# Reading the Phe31 Corner of a THUMP Domain Surface

Picture a phenylalanine on a target helix, with an asparagine close by on the same helix and a strand running beside them. That aromatic patch is the landmark of this site. The target is a THUMP domain-containing protein from the Bacteroidota/Chlorobiota group, and the binder is a 63-residue minibinder.

Target sequence: MQSQSLFTRMTGKNVLMSFTGPFDTEVLSIFGKNIENSISQNKKLNKTIFKVFIELAQNVSYYSLEKEMTKKGEKAGVGTFIIQDFNDYYYFVLGNPIDERHEAILRDKCSRINSYDRDGLRAYKRELRKLPPGERGTGNIGLVQAALVSRNPLDYTFIEINDSQSFYIVAVKINKD

Starting binder sequence: MKRYIIYYKLKTDDGGFLTIFAFRAEDAVEIVEKYVKKTGDKNAKKLLKTLKKLKKRLEELEK

Here is the predicted structure of the unmutated complex.
């Protein structure tokens, strides 16, 4: 993690909101409702923002090496999200720690998503939906859906923590018009 | 005791901003609650509701 860079980014001038903590389903619902009702005056844009947020945040919860156990025995991944307001777009930045295996998977998926045009992305999403339920529900679709809904490529990077761990950062622009 | 990072840049009714930064949900609630008591700001009242729900859920996860 670029510790000084990440903290500075979480409280920067353009930041509307940010959070580091458990991406529990109810926590995400609380933030999602706040986002849907408050980010802009455009209700259609706010729904797009909500969809992208939920897809990316669920991906964080799935892949994070840091987990918290709920009382109901559910595991929630610990991560960070940052929502920034720029002139022409909102920028959603999310991050979590991952191991080498998940880094390889995420590098391949993000690279593949960015290599497709929209028809290719739709075809890729259809292929992923045909996978067995256990594979289909493991965060495979969420990144594709974020790219499709936003109409923008994924920005992504991996920052080495040690020999076996990296910090994964994904970001997506959401155009204001 | 778990620590979080919670940040909001709230646009206030008078056209200004209130910045909330806390490592604990109760501290975020206290900041906004004091501001609501002082000003009656409608946007701050809405954020206070969100932060109180967040505080309750995070406390449940810690138990």
């Amino acid at each position: 993690m670029q510790s000084q860079s990440l903290f500075t980014r979480m409280t920067g001038k353009n930041v509307l909101m940010s959070f580091t903590g458990p991406f529990d389903t109810e926590v995400l619902s609380i933030f999602g409702k706040n986002i849907e009702n408050s980010i802009s005056q455009n209700k259609k844009l706010n729904k797009t923002i909500f969809k992208v947020f939920i897809e990316l945040a669920q991906n964080v919860s799935y892949y994070s090496l840091e987990k918290e156990m709920t009382k109901k025995g559910e595991k929630a991944g610990v991560g960070t999200f940052i929502i920034q307001d720029f002139n022409d777009y909102y920028y959603f930045v999310l991050g979590n720690p991952i191991d080498e295996r998940h880094e390889a998977i995420l590098r391949d998926k993000c690279s593949r998503i960015n290599s497709y045009d929209r028809d290719g992305l739709r075809a890729y999403k259809r292929e992923l939906r045909k996978l067995p339920p256990g594979e289909r529900g493991t965060g495979n679709i969420g990144l594709v859906q974020a790219a499709l809904v936003s109409r923008n490529p994924l920005d992504y990077t991996f920052i080495e923590i040690n020999d076996s761990q990296s910090f994964y950062i994904v970001a997506v622009k959401i155009n204001k018009d | 005791m778990k620590r979080y990072i919670i940040y909001y840049k709230l646009k206030t009714d008078d056209g200004g901003f209130l910045t909330i930064f806390a490592f604990r949900a109760e501290d975020a609630v206290e900041i906004v609650e004091k501001y609501v008591k002082k000003t009656g700001d409608k946007n701050a009242k809405k954020l206070l509701k969100t932060l109180k729900k967040l505080k309750k859920r995070l406390e449940e996860l810690e138990k």

The landmark was target Phe31, with Asn34 nearby. The binder's first strand paired with target residues Leu16 to Thr20, while its second helix covered Val27, Phe31 and Pro22. Both the structures and the verdicts below were computed: a model judged predicted interfaces, and nothing was measured. Each design was compared with the parent sequence, meaning the best one so far.

## The first strand, facing Phe31 and Thr11

The opening design carried Y8E/K9L, two neighbours on the binder's first strand. It underperformed in silico by a wide margin, and the parent sequence stayed. Binder Tyr8 had rested on target Met17, Phe31 and Asn34, with a hydrogen bond to Asn34. Lys9 had bonded to the backbone of target Lys13. The model found no placement it could trust for the variant, so its new contacts can't be read. Glutamate probably suited the greasy Met17 and Phe31 surface poorly.

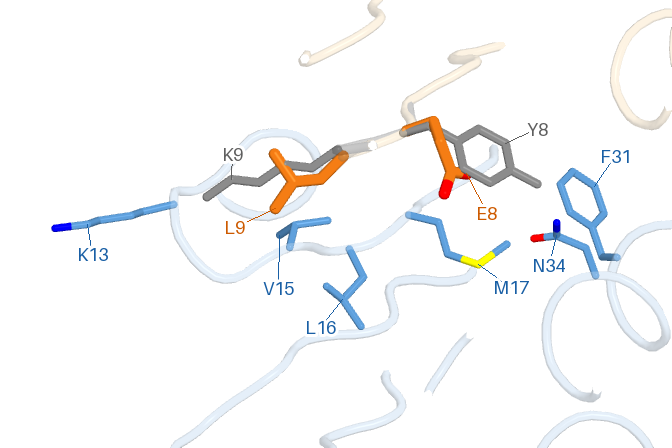
Y8E and K9L laid onto the earlier design's pose, with the old side chains gray, the new ones orange, and target residues including Met17, Phe31 and Asn34 blue. The close-ups each come from a single predicted structure, whose polar contacts are dashed; the text counts only contacts that most of the models share.

Y7I/L54V/R57Y touched the first strand once and the second helix twice. It too underperformed heavily in silico and was set aside. In the parent sequence, binder Tyr7 covered target Thr11, Val15 and Met17, Leu54 covered Val27 and Phe31, and Arg57 formed salt bridges with Asp24 and Glu26. No reliable pose emerged. The loss of Arg57's positive charge beside two acids may have contributed, but the three edits can't be separated.

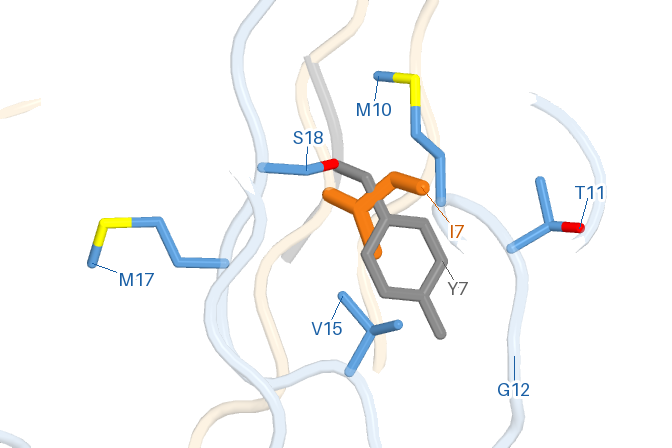
Y7I on the binder's first strand, near target Thr11, Val15, Met17 and Ser18.

Y7F/K9L/E59D combined two strand edits with one on the second helix, and it underperformed the parent sequence in silico, though less drastically. Phe7 kept target Thr11, Val15 and its backbone hydrogen bond with Ser18, but let go of Met17. Leu9 gained contact with Leu16 while losing the side-chain hydrogen bond to Lys13's backbone, a plausible part of the cost. Residue 59 touched nothing before or after. The parent sequence was unchanged.

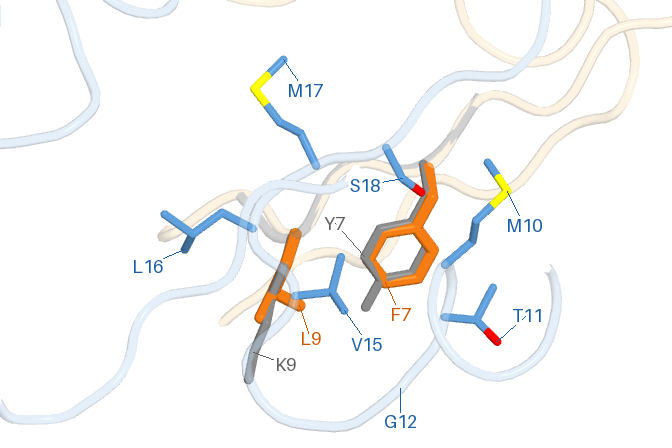
Y7F and K9L beside target Thr11, Val15, Leu16 and Ser18.

## The rim, around Phe7 and Asp24

F21V/R57Q paired an edit on the binder's second strand with one on its second helix. This design underperformed in silico and was not kept. Val21 still met target Phe7 but no longer reached Thr11. Gln57 kept a hydrogen bond to Asp24 and contact with Glu26, and added Val27, yet the salt bridges were gone. An uncharged side chain probably answers those acids less well, although the smaller Val21 may also have mattered.

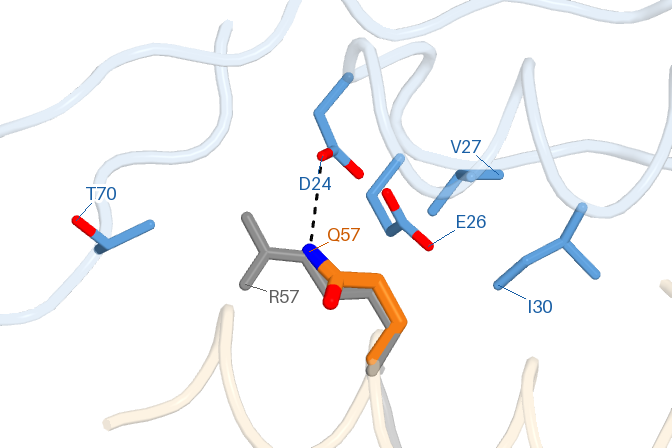
R57Q on the binder's second helix, near target Asp24, Glu26 and Val27.

I5N/F23R changed a first-strand residue and a nearby loop residue. It outperformed the parent sequence in silico and became the new parent sequence. Asn5 kept its backbone hydrogen bond with target Thr20 and its contact with Met10, and added Phe7. Arg23 also rested on Phe7, where Phe23 had made no steady contact. Those additions are modest and may not explain the whole gain, nor can it be assigned to either edit.

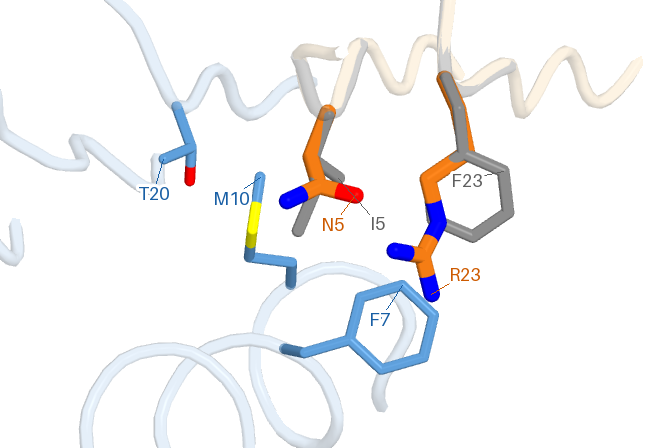
I5N and F23R near target Phe7, Met10 and Thr20.

## Two tyrosines and a long helix

Y7F/Y8F/K9L changed three consecutive first-strand residues, and it underperformed the parent sequence in silico. Phe7 and Leu9 kept every contact listed for the residues they replaced. Phe8 still lay on target Met17 and Phe31 but lost Asn34, including the hydrogen bond. Phenylalanine has no hydroxyl to make that bond, which is the likeliest reason for the drop. None of the three edits was carried forward.

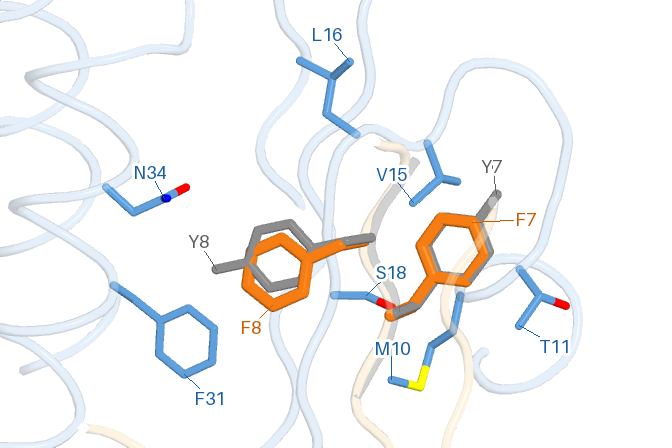
Y7F and Y8F near target Thr11, Val15, Phe31 and Asn34.

Y7F/Y8F restored Lys9 and left only the two aromatic swaps. It still underperformed in silico, so K9L could not have been the sole problem before. Phe8 again gave up Asn34, while Phe7 lost only its contact with Leu16. The missing polar partner for Asn34 remained the simplest inference, and the parent sequence kept both tyrosines.

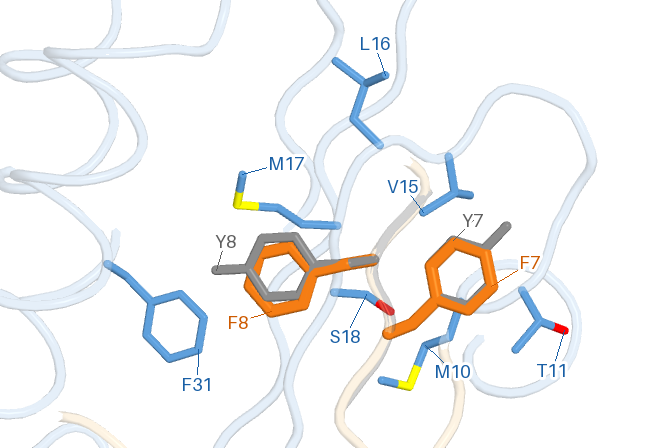
Y7F and Y8F near target Thr11, Met17, Ser18 and Phe31.

Y8F/L58I/E60K kept one of those swaps and added two edits on the second helix. This design underperformed in silico by a wide margin and was dropped. Phe8 lost Asn34 once more. Ile58 made only slight contact with target Phe19 and none with Pro22, both of which Leu58 had covered. Lys60 removed a negative charge near Glu26 but found no steady contact of its own. Even a new hydrogen bond from binder Tyr4 to target Glu68 did not offset the predicted damage, perhaps because so much greasy contact had gone.

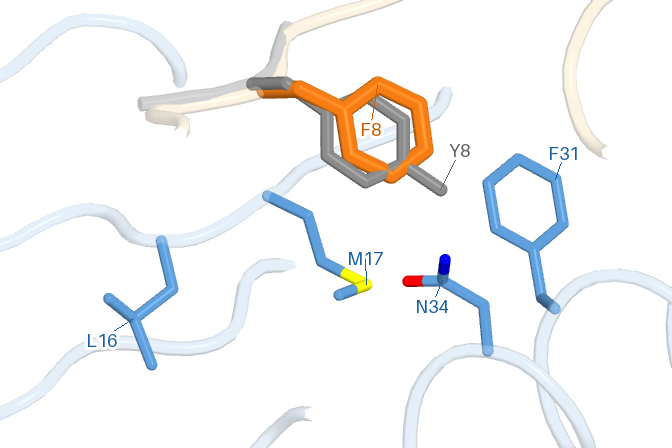
Y8F beside target Leu16, Met17, Phe31 and Asn34.

## Along the strand, from Met10 to Glu68

N5S/K9M edited both ends of the first strand's pairing stretch, and it ran level with the parent sequence in silico. Ser5 lost side-chain contact with target Phe7, Met10 and Thr20 but held the backbone hydrogen bond with Thr20. Met9 likewise held its backbone bond with Leu16. That shared backbone pairing may explain the tolerance. A tie earned no promotion, so Asn5 and Lys9 stayed.

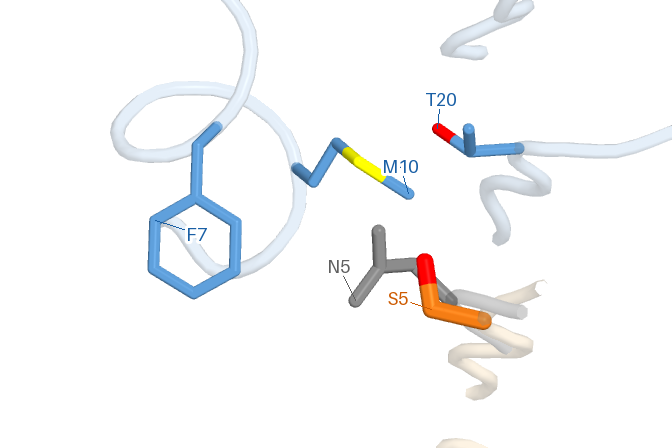
N5S near target Phe7, Met10 and Thr20.

Y7H/E60Q/L61K joined a strand edit to two near the end of the second helix. It heavily underperformed in silico and went no further. Binder Leu61 had covered target Pro22, Asp24 and Thr70, and Tyr7 had covered Thr11, Val15, Leu16 and Met17. The prediction was too uncertain to show what replaced those contacts. Swapping greasy Leu61 for a charged lysine is one likely weakness, but not an isolated one.

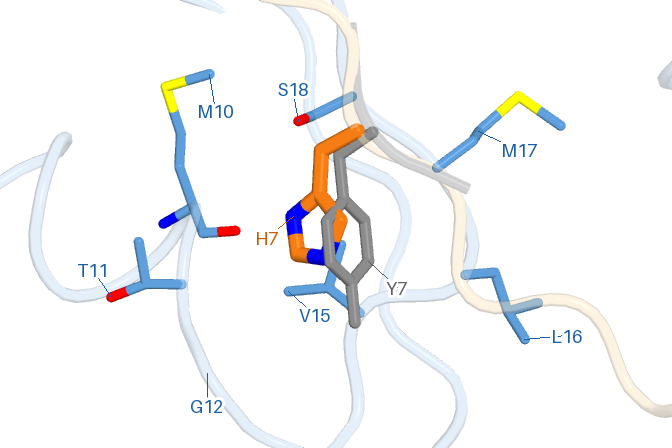
Y7H near target Thr11, Val15, Met17 and Ser18.

Y8A/L61T reduced one residue on the strand and one on the helix. The result was another large in silico underperformance, with the parent sequence retained. Alanine is too small to replace Tyr8's broad contact with Met17 and Phe31, and it has no side-chain group to bond Asn34. Thr61 was also smaller and more polar than leucine. The model offered no dependable pose, so the blame stays shared.

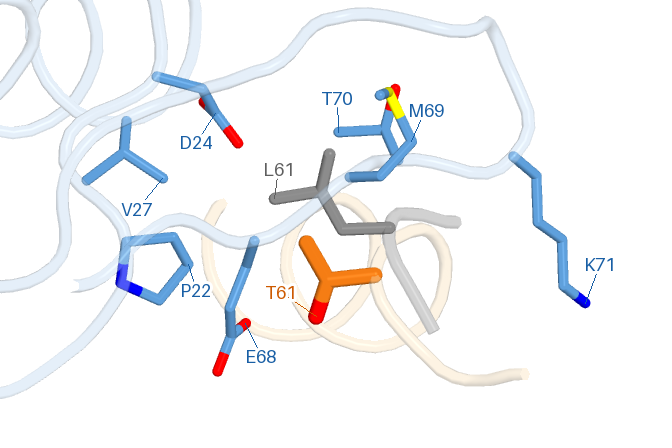
L61T near target Pro22, Asp24 and Thr70.

Y4R/N5I/R23K worked along the near end of the first strand and the loop at residue 23. It matched the parent sequence in silico. Arg4 gave up target Gly21 but kept Pro22 and gained a salt bridge with Glu68, a sensible pairing of opposite charges. Ile5 kept all of Asn5's contacts, while Lys23 lost Phe7. Gains and losses may have balanced, and none of the edits was adopted.

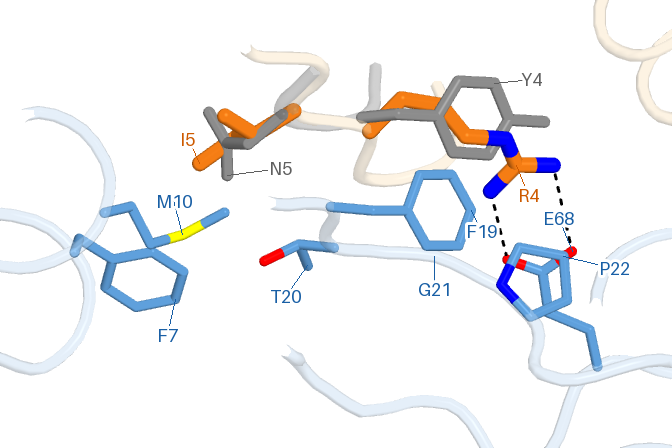
Y4R and N5I near target Met10, Thr20, Pro22 and Glu68.

## Back to the core contacts

I6M/Y8H/L61D spread its edits over the first strand and second helix, and it underperformed the parent sequence in silico by a large margin. Binder Ile6 had rested on target Phe19, Tyr8 on the Phe31 patch, and Leu61 on Pro22, Asp24 and Thr70. No pose was firm enough to interpret. Asp61 would bring a negative charge close to target Asp24, a probable penalty among three untested causes. The parent sequence stood.

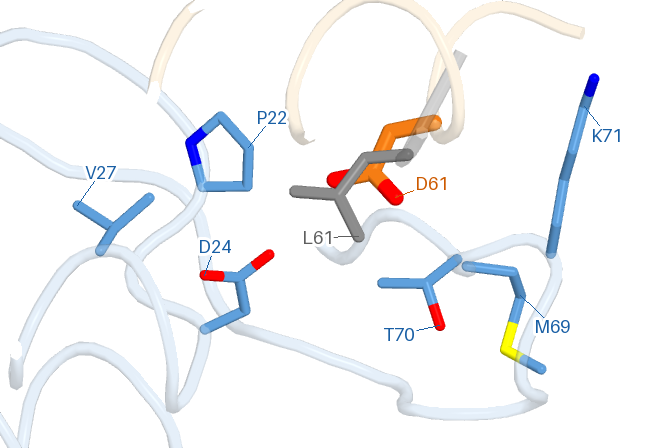
L61D near target Pro22, Asp24 and Thr70.

Y7P/K9H returned to the first strand. It underperformed heavily in silico and was rejected. Tyr7 and Lys9 had both formed backbone hydrogen bonds, with target Ser18 and Leu16 respectively. Proline lacks the backbone hydrogen that strand pairing commonly uses, so Pro7 probably disrupted this edge. The model gave no credible arrangement to confirm it.

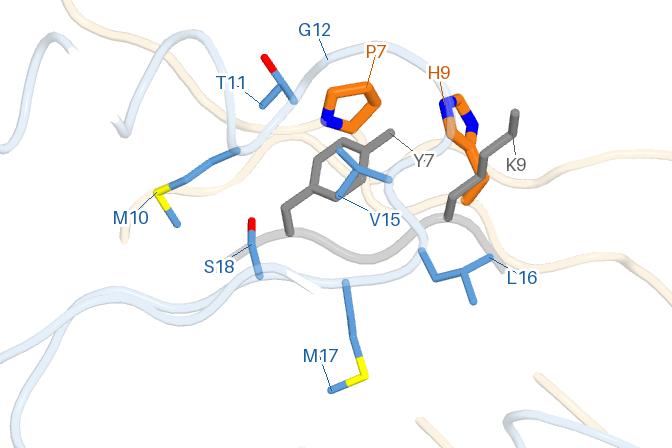
Y7P and K9H laid onto the earlier design's pose, near target Val15, Leu16 and Ser18.

Y7F/F21H/K34D touched both strands and the first helix. It outperformed the parent sequence in silico, and all three edits were carried forward. Phe7 kept target Thr11, Val15 and the backbone bond with Ser18, but lost Leu16 and Met17. His21 kept Thr11 and lost Phe7, Asn5 lost Thr20, and residue 34 touched nothing either way. The contact list shrank, so it does not explain the gain.

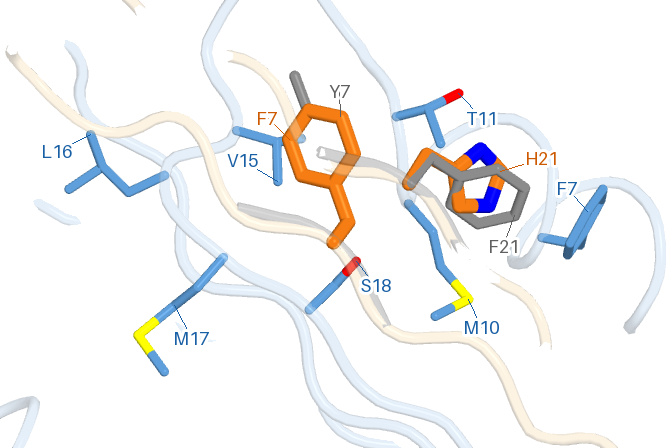
Y7F and F21H near target Phe7, Thr11, Val15 and Ser18.

Y8T/L58V/L61H changed one strand residue and two helix residues. It fell far short of the parent sequence in silico. Threonine, though polar, is much smaller than tyrosine and has no aromatic ring for the Met17 and Phe31 surface. Val58 and His61 also replaced leucines that had covered target Phe19 and Pro22. With no trustworthy pose, their shares can't be divided, and the parent sequence held.

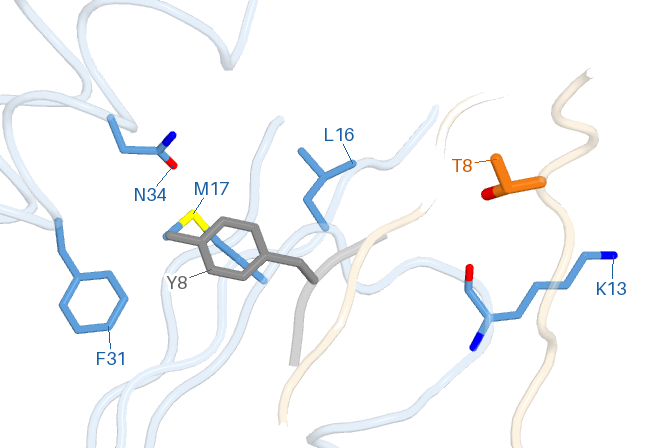
Y8T laid onto the earlier design's pose, near target Met17, Phe31 and Asn34.

The overall best was therefore the design carrying I5N/F23R and Y7F/F21H/K34D, which also outperformed the starting sequence in silico.

Final binder sequence: MKRYNIFYKLKTDDGGFLTIHARRAEDAVEIVEDYVKKTGDKNAKKLLKTLKKLKKRLEELEK

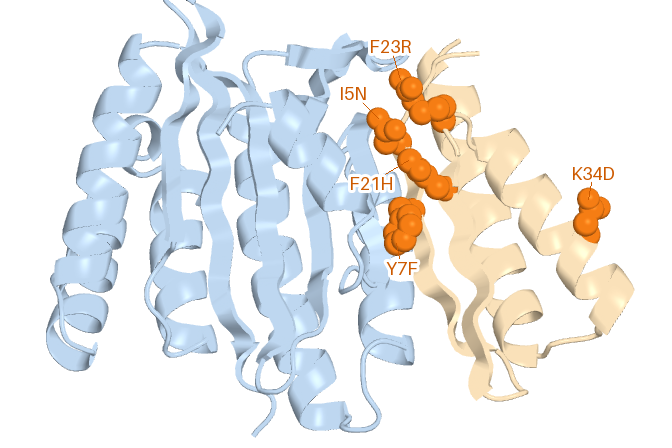
The whole final complex, with the target pale blue, the binder pale orange, and the side chains that differ from the start as orange spheres.

## What this surface asks of a binder

The predictions most consistently favored tyrosine at binder position 8: broad and aromatic for target Met17 and Phe31, with a polar group for Asn34. Phenylalanine kept the greasy contact but lost Asn34, and every design that replaced Tyr8 underperformed.

On the second helix, they favored keeping Leu58 and Leu61 over target Phe19, Pro22 and Thr70. Polar replacements at 61 always accompanied large losses, though never alone. Leu54 over Val27 and Phe31, and Arg57 facing Asp24 and Glu26, also look worth keeping, on thinner evidence.

Position 7 needs a side chain that covers Thr11 and Val15 without breaking the backbone pairing. Phenylalanine appeared in both losing and winning company, so tyrosine's hydroxyl isn't clearly required; proline is best avoided. Position 5 tolerated asparagine, serine and isoleucine, while position 9 accepted methionine in one tied design. Near Glu68, a positive charge is a reasonable choice: Lys2 already pairs with it, and Arg4 did so at no net predicted cost.

The gains linked to Arg23, His21 and Asp34 came in combinations, so they are best treated as leads to test separately.